Researcher: The target is 3-methyl-2-oxobutanoate hydroxymethyltransferase from Bacteroidota, possibly one domain of it: MTRLLLLLALCISSVATGQESEEVAVKKAIDTFFEGFHKGDTVLMKSVMMGKFITQTAHKNKEGKDVLTTDDSSTLLKAIGERKSDQKWDERLLDYSIKVDGNMANAWTPYEFWYNDNFNHCGVNSFQLFNDNGQWKIIYLIDTRKKAGCQD

The starting design is a 75-residue minibinder: MTEEEKLKIEIGAELKAEVKTILDNESDGSDPIEQALVKAAFSTIIEYAKEVGLGPEFKEIMGEEIYNKVKEHLK

Folding the sequences together gives this model.
């Protein structure tokens, strides 16, 4: 009885510690991506991106129709690199929900985007990541964007 | 057709598709990130046009709308 409970406790502790460690590493990759995004530092952003991939936005167009916009990640990097220094882009991540399975992870990050200290929109980022030789790297990003119905 | 020429055509087709999706799905114009993505995508098409020229092949790949916007920009 006592040795079985001890073994179960060790197994639970080991699994939780391992999962928490990888979740922290995934969070750090996402935080690095947004550090680069905020600074206009495309080298820093690329350090946590797995080559070239697509990025998507699920939103409403000017006619109110549900649409899906697809960009190349290089277009995002170019947009970030061309940003003028008087344009303050401030993506505020409100939460991180991270799942890890071996060398694959996803993250669900509700966010607010603030432009020059004014609220612009909110949504959720959905990231997919791959562990590239011990480094978590983004392989896909889709977000939503909306002006109303934001949480908090 | 050389492998280099095939690659340039494929790159052009991919650039067109990206810009068309952005333009077709444009929101109300109040999103600075969306505006920056449109500008970056168009800037890439301008670089491609400078590399391959504004000839009939470019027009065939990009279509009339993008061709005219690039031509006006380079004017």
């Amino acid at each position: 009885m006592t040795r079985l409970l001890l073994l179960l406790a060790l197994c639970i502790s080991s699994v939780a510690t391992g999962q928490e460690s990888e979740e922290v590493a995934v969070k750090k990759a996402i935080d690095t991506f947004f550090e680069g995004f905020h600074k206009g530092d495309t080298v820093l952003m690329k350090s946590v991106m797995m080559g070239k991939f697509i990025t998507q936005t699920a939103h409403k167009n000017k006619e109110g129709k549900d649409v899906l916009t697809t960009d190349d990640s290089s277009t995002l990097l170019k947009a970030i690199g061309e940003r003028k220094s008087d344009q303050k882009w401030d993506e505020r991540l409100l939460d991180y929900s991270i799942k890890v399975d071996g060398n694959m992870a996803n993250a669900w990050t509700p966010y607010e985007f603030w432009y020059n200290d004014n609220f612009n929109h909110c949504g959720v980022n959905s990231f997919q990541l791959f562990n590239d030789n011990g480094q978590w790297k983004i392989i896909y990003l889709i977000d939503t964007r909306k002006k109303a119905g934001c949480q908090d | 057709m050389t492998e280099e020429e095939k690659l340039k055509i494929e790159i052009g087709a991919e650039l067109k598709a990206e810009v068309k999706t952005i333009l077709d799905n444009e929101s109300d114009g109040s999103d600075p990130i969306e505006q920056a993505l449109v500008k970056a995508a168009f800037s890439t098409i301008i670089e491609y046009a400078k590399e391959v020229g504004l000839g009939p092949e470019f027009k065939e790949i990009m279509g009339e709308e993008i061709y005219n916007k690039v031509k006006e920009h380079l004017k």

Where do they meet?

Modeller: On the binder's second helix, Pro32, Ile33 and Ala36 cover an aromatic patch formed by target Phe37, Trp89, Phe113 and Tyr115. Binder Leu37 and Ala40 lie against a target helix carrying Thr75, Leu76, Lys78 and Ala79. The binder's first helix and the following loop add mostly polar contacts. All structures and changes in binding here are predictions, not measurements. Each design is compared with the best so far, the reference.

Researcher: Binder Ser30, in the loop, hydrogen-bonds to target Asn120 and Lys147, and Ala36 rests on target Trp89. Would you expect Ser30 to Lys with Ala36 to Val to destabilise the complex?

Modeller: Yes, it is likely destabilised severely, and no reliable binding pose emerges. Lysine may repel target Lys147, or valine may crowd Trp89, but their effects cannot be separated.

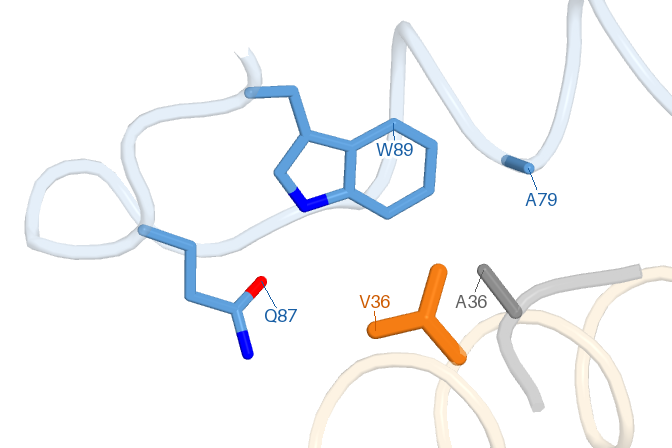
Ala36 to Val, with the old side chain gray, the new one orange, and target Ala79, Gln87 and Trp89 blue. In every panel, a dashed line is a polar contact in that particular model; the text counts only contacts that most of the models share.

Researcher: Binder Pro32 opens the second helix against target Phe113 and Tyr115. I'm curious whether Pro32 to Thr leaves the target bound more firmly.

Modeller: No, far less firmly in the prediction, with no dependable placement of the binder. Proline's rigid, nonpolar ring probably suits those aromatic faces and shapes the start of the helix in a way threonine cannot.

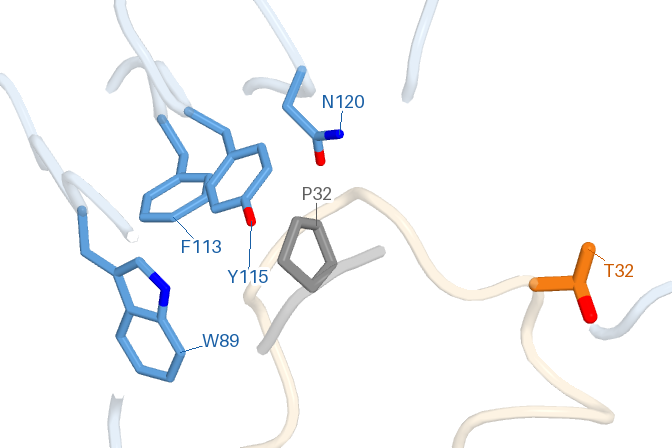
Pro32 to Thr, laid onto the earlier design's pose, with target Trp89, Phe113, Tyr115 and Asn120.

Researcher: Return to the serine that bonds to target Asn120 and Lys147. Rate Ser30 to Tyr on its own.

Modeller: Very harmful, most likely. Tyrosine makes backbone hydrogen bonds with both partners, but serine's side-chain bond to Lys147 goes, and binder Glu18 and Asn25 lose contacts too. A large residue here may displace the loop.

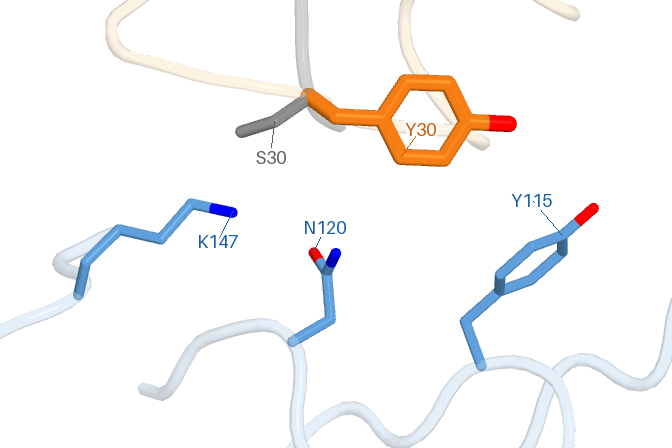
Ser30 to Tyr, with target Tyr115, Asn120 and Lys147.

Researcher: On the second helix, Glu34 only grazes target His59 and Arg145, while Ala40 sits against target Lys78 and Ala79. What is the expected outcome of Glu34 to Arg with Ala40 to Gly?

Modeller: Probably improved binding, and this becomes the reference. Arg34 forms a salt bridge with target Asp71, while Gly40 hardly reaches the target helix. Binder Asp24 gains a backbone hydrogen bond to target Asn61. Binder Glu18 escapes the like charge of Asp71 but loses its bond to target Thr75, and binder Glu47 loses its salt bridge to Lys78. This design alone cannot credit either mutation.

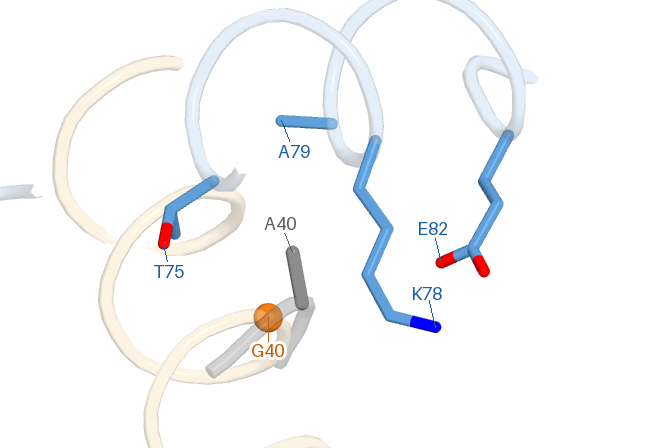
Ala40 to Gly, with target Thr75, Lys78, Ala79 and Glu82.

Researcher: Arg34 now pairs with target Asp71. Would you expect reverting it, Arg34 to Glu, to destabilise the complex?

Modeller: No, the complex is likely stabilised, giving a new reference. Glu34 again just brushes target His59 and Arg145, so direct contacts don't explain the gain, though a negative charge may suit the neighbourhood of Arg145. Only Ala40 to Gly is carried forward, which isolates it as an improvement on the start.

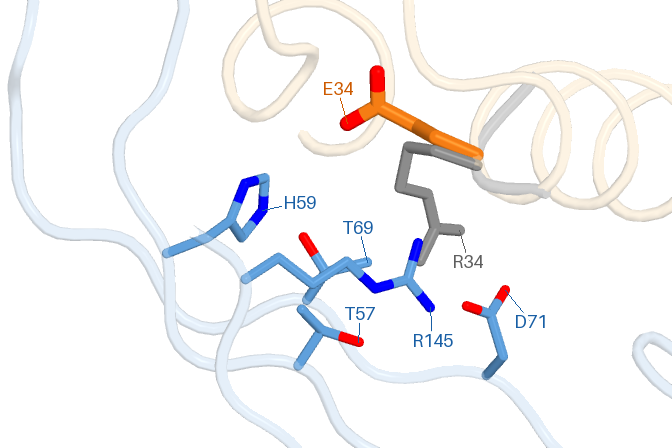
Arg34 to Glu, with target His59, Asp71 and Arg145.

Researcher: In this reference, Ala36 touches target Ala79 and Trp89. Does Ala36 to Gly hold the target more firmly?

Modeller: No, about as firmly, by prediction, so Ala36 stays. Glycine keeps only slight contact with Ala79, but binder Pro32 now reaches Trp89 and binder Leu37 reaches target Asp71, perhaps making up for the missing methyl group.

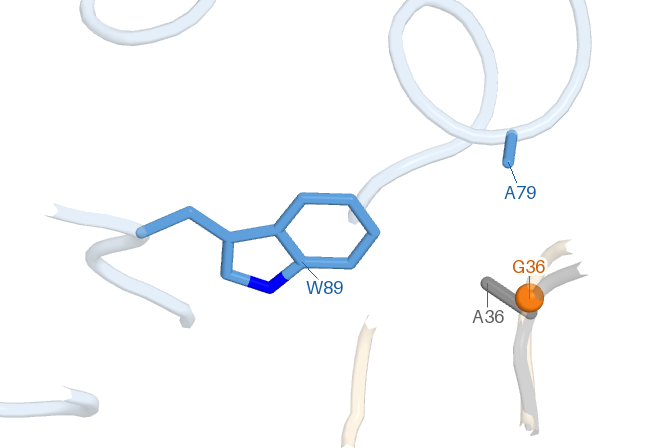
Ala36 to Gly, with target Ala79 and Trp89.

Researcher: Lys8, in the first helix, has no lasting target contact, and Gly40 skims target Thr75 and Lys78. Rate Lys8 to Met with Gly40 to Ile.

Modeller: Strongly harmful, most likely. Ile40 lies against target Thr75, Lys78 and Ala79, but binder Leu37 comes off target Leu76. Isoleucine may wedge the helices apart, although Met8 could also contribute.

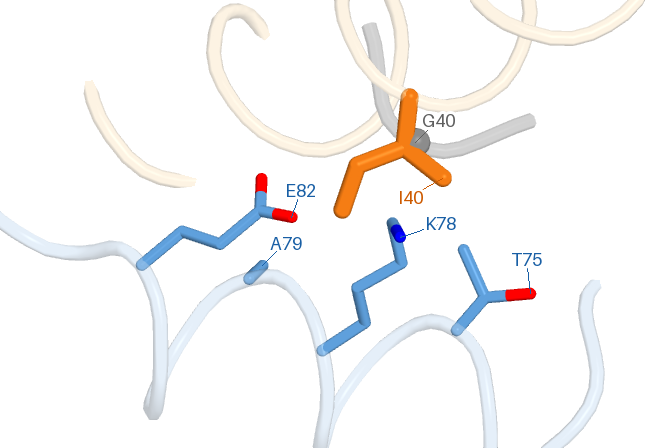
Gly40 to Ile, with target Thr75, Lys78, Ala79 and Glu82.

Researcher: Ala41, on the second helix, scarcely meets target Asp71 and Thr75. What do you expect from Ala41 to Lys?

Modeller: Probably unchanged binding, so it isn't kept. Lysine leans on Asp71 and forms a salt bridge with it, while binder Asn25 loses its hydrogen bond to the backbone of target Leu68. The gain and loss may cancel.

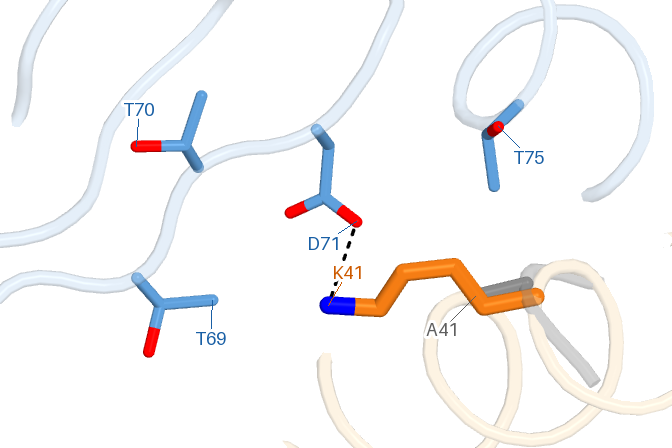
Ala41 to Lys, with target Thr69, Thr70, Asp71 and Thr75.

Researcher: Glu34 has only glancing contact with target His59 and Arg145. Would Glu34 to Leu destabilise the complex?

Modeller: Yes, a large destabilisation is predicted, with no trustworthy pose. Such light contacts don't account for that. Since glutamate fares best and arginine is workable, this position may need a charged, well-hydrated side chain.

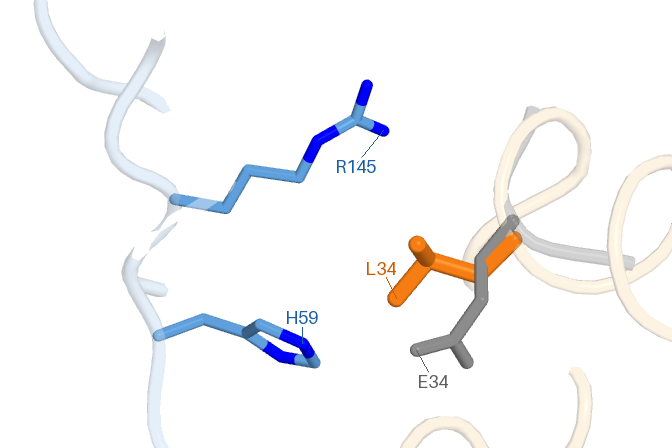
Glu34 to Leu, with target His59 and Arg145.

Researcher: Asp31, in the loop, forms a salt bridge with target Arg145, and Gly40 grazes target Thr75 and Lys78. I'm curious whether Asp31 to Gln with Gly40 to Asp binds more firmly than the reference.

Modeller: No, much less firmly, as modelled. Gln31 trades the salt bridge for contact with target His121, and Asp40 pairs with Lys78. Despite new contacts from binder Ser27 and Pro32, binder Ile33 leaves target Phe37 and Phe113. The new charge pair probably cannot repay those losses, though either mutation could be responsible.

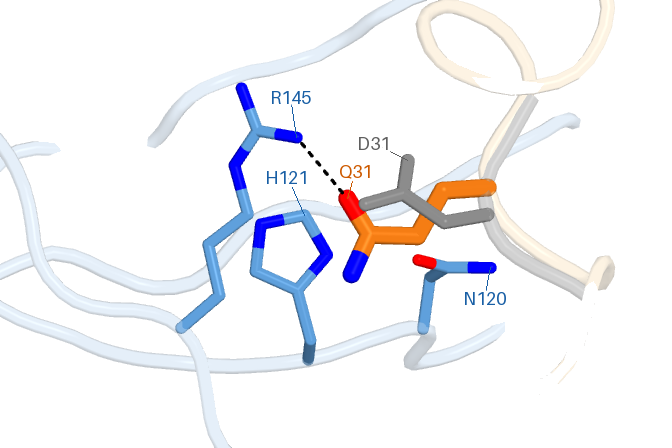
Asp31 to Gln, with target Asn120, His121 and Arg145.

Researcher: Asn25, ending the first helix, touches target Val67 and bonds to the Leu68 backbone. Asp28, in the binder's loop, pairs with target Lys147. Rate Asn25 to Arg with Asp28 to Thr.

Modeller: Very harmful, most likely. Arg25 contacts target His59 and Thr69 and forms a salt bridge with Asp71, but Thr28 makes only faint contacts. Binder Glu26 gains a salt bridge to target Lys62, while binder Leu23 loses its backbone bond there. The original polar network seems to fit better than its replacement.

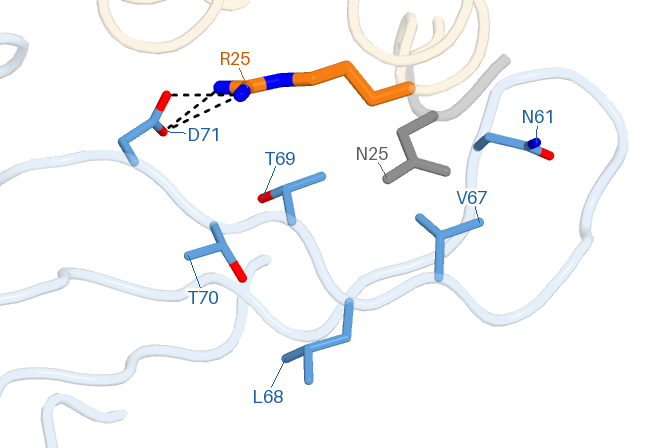
Asn25 to Arg, with target Val67, Leu68, Thr69 and Asp71.

Researcher: Glu34 lightly touches target His59 and Arg145, as Gly40 does target Thr75 and Lys78. What is the expected outcome of Glu34 to Leu with Gly40 to Ala?

Modeller: Probably greatly diminished binding. Ala40 regains target Lys78 and Ala79, and Leu34 skims Arg145, but binder Leu23 and Asp24 lose their backbone bonds to target Lys62 and Asn61. Both substitutions are unfavourable in earlier comparisons, so both may contribute.

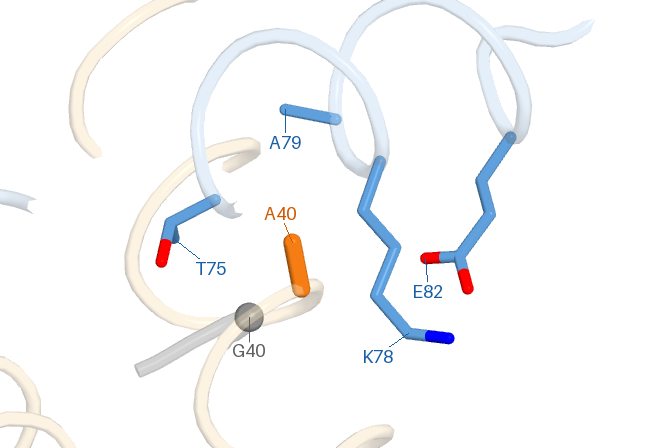
Gly40 to Ala, with target Thr75, Lys78, Ala79 and Glu82.

Researcher: Asp24, in the first helix, has that backbone bond to target Asn61, and Ala41 just reaches target Asp71 and Thr75. Would you expect Asp24 to Glu with Ala41 to Leu to destabilise the complex?

Modeller: Yes, likely by a wide margin. Glu24 keeps the bond, and Leu41 finds no stable partner. At target Lys62, binder Leu23 again loses its backbone bond as binder Glu26 gains a salt bridge. That exchange may matter, but the contacts don't reveal which mutation causes it.

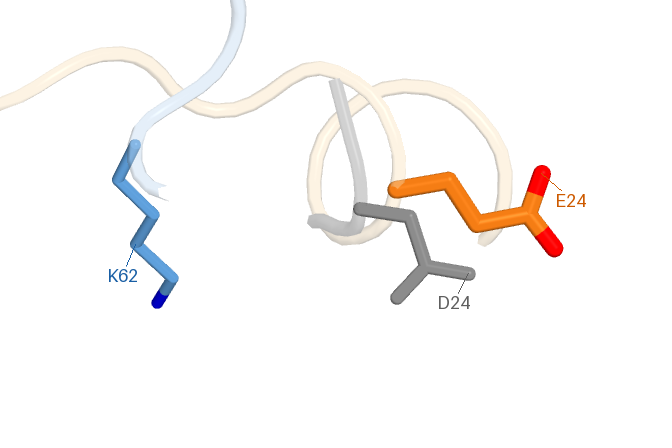
Asp24 to Glu, with target Lys62.

Researcher: Glu26, in the loop, bonds backbone to backbone with target Lys62, and Gly40 still skims target Thr75 and Lys78. Does Glu26 to Met with Gly40 to Val leave the target more firmly bound?

Modeller: Yes, more firmly in the prediction, and both mutations enter the reference. Met26 keeps the backbone bond. Val40 nestles against target Thr75, Lys78 and Ala79 while binder Leu37 stays on target Leu76, unlike in the isoleucine design. Valine may fill the space without crowding it. Still, glycine beats alanine, so size alone is no explanation, and Met26 may share the credit.

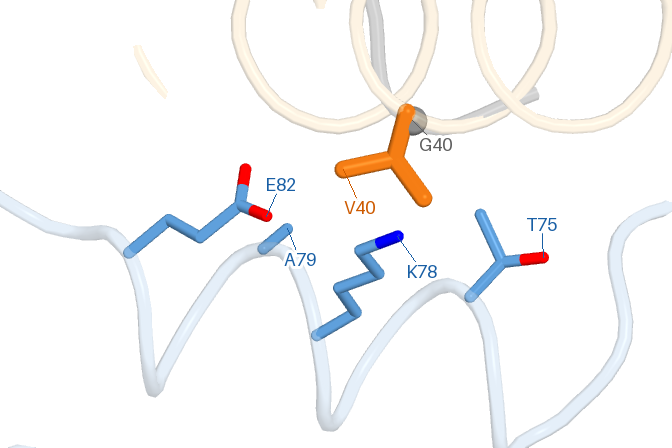
Gly40 to Val, with target Thr75, Lys78, Ala79 and Glu82.

Researcher: Binder Gln35, in the second helix, and Lys71, in the fourth, make no consistent target contact. Rate Gln35 to Ala with Lys71 to Met.

Modeller: Neutral, most likely, and neither is kept. The replacements don't engage the target either, which is presumably why little changes.

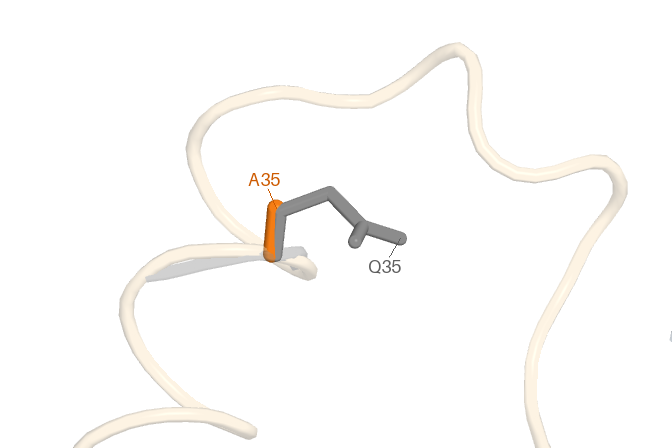
Gln35 to Ala, with no target residue near enough to draw.

Researcher: Asn25 now has a backbone bond to target His59, besides its contacts with Val67 and Leu68. Ala41 still brushes target Asp71 and Thr75. What do you expect from Asn25 to Leu with Ala41 to Thr?

Modeller: Probably unchanged binding, so the reference stands. Leu25 keeps His59 and Val67 but loses the Leu68 hydrogen bond, and Thr41 remains peripheral. Leucine's nonpolar contact with Val67 may offset the lost bond.

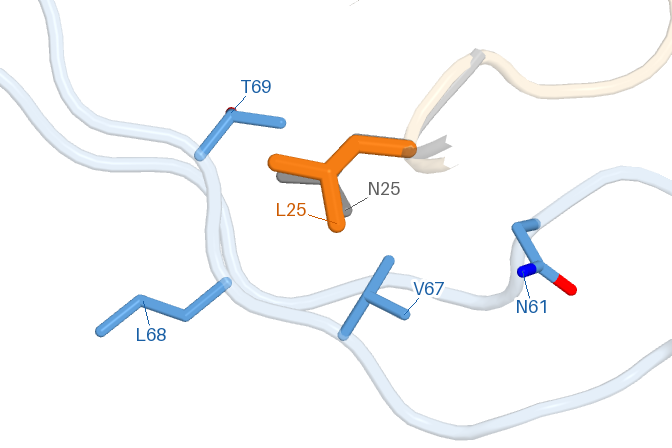
Asn25 to Leu, with target Asn61, Val67, Leu68 and Thr69.

Researcher: Glu51, far along the second helix, has no regular target partner. Would Glu51 to Asn destabilise the complex?

Modeller: No, predicted stability stays about the same, and Glu51 remains. Asparagine also stays off the target, so this charge appears unimportant to the interface.

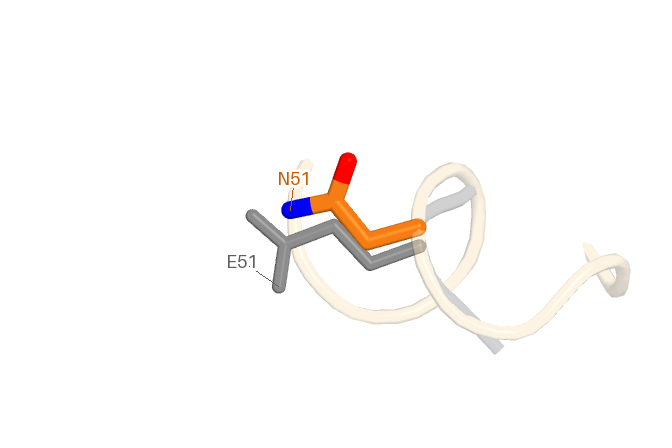
Glu51 to Asn, with no target residue near enough to draw.

Researcher: Ser27, in the loop, lightly touches the target stretch from His59 to Lys62. I'm curious whether Ser27 to Trp gives a firmer hold.

Modeller: No, the computed hold is far weaker. Tryptophan reaches target His59, His121, Arg145, Lys146 and Lys147, and binder Asp28 gains a salt bridge with Lys147. However, binder Leu23 and Asn25 lose their hydrogen bonds to target Lys62, His59 and Leu68. The bulky ring probably levers the first helix off the target's strands.

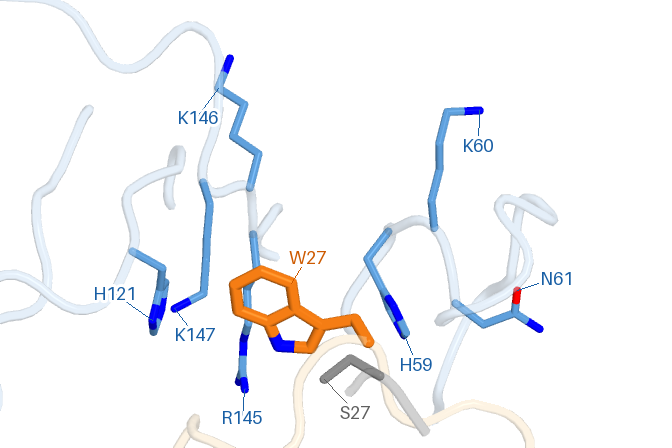
Ser27 to Trp, with target His59, His121, Arg145, Lys146 and Lys147.

Researcher: Leu23, in the first helix, makes a backbone hydrogen bond to target Lys62. Rate Leu23 to Arg.

Modeller: Harmful, most likely. Arginine keeps that bond, so the contacts don't explain the decline. A positive charge near Lys62 is one possible cause.

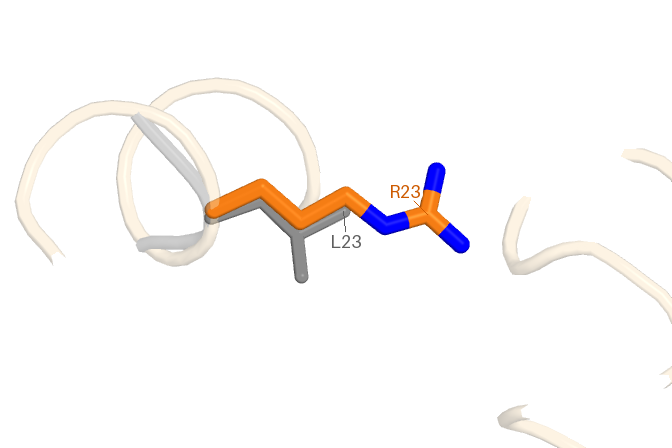
Leu23 to Arg, with no target residue near enough to draw.

Researcher: Which design is best overall?

Modeller: The one differing from the start by Glu26 to Met and Ala40 to Val. Its predicted binding is far better, and its interface is confidently modelled: MTEEEKLKIEIGAELKAEVKTILDNMSDGSDPIEQALVKVAFSTIIEYAKEVGLGPEFKEIMGEEIYNKVKEHLK

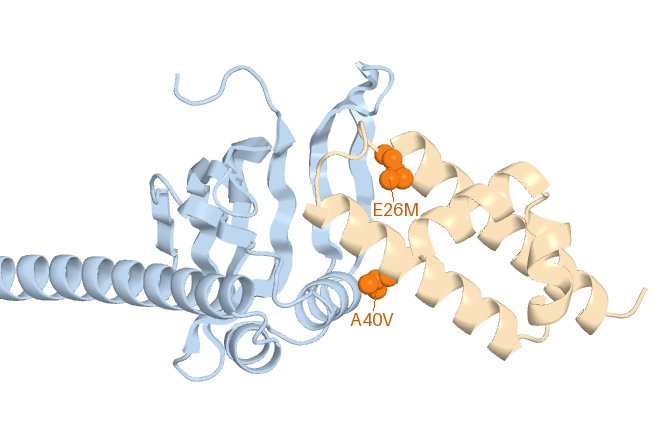
The final complex, with the target pale blue, the binder pale orange and the side chains changed from the start as orange spheres.

Researcher: What does this target want from a binder?

Modeller: The predictions favour a compact nonpolar face. Binder Pro32, Ile33 and a small residue at 36 cover the target's aromatic patch, and Leu37 lies on target Thr75 and Leu76. At binder position 40, glycine does well and valine, alongside Met26, does best, while designs with isoleucine or aspartate fare badly.

Beside that face, they favour keeping the backbone hydrogen bonds from binder residues 23 to 26 to target His59, Asn61 and Lys62. The binder does best with leucine at 23, small serines at 27 and 30, Asp31 paired with target Arg145, and glutamate at 34 despite its slight contacts.

They argue against bulky residues at 27 or 30, leucine at 34 and arginine at 23. They also give little reason to chase salt bridges with target Asp71 or Lys78, especially at the cost of backbone bonds or aromatic packing.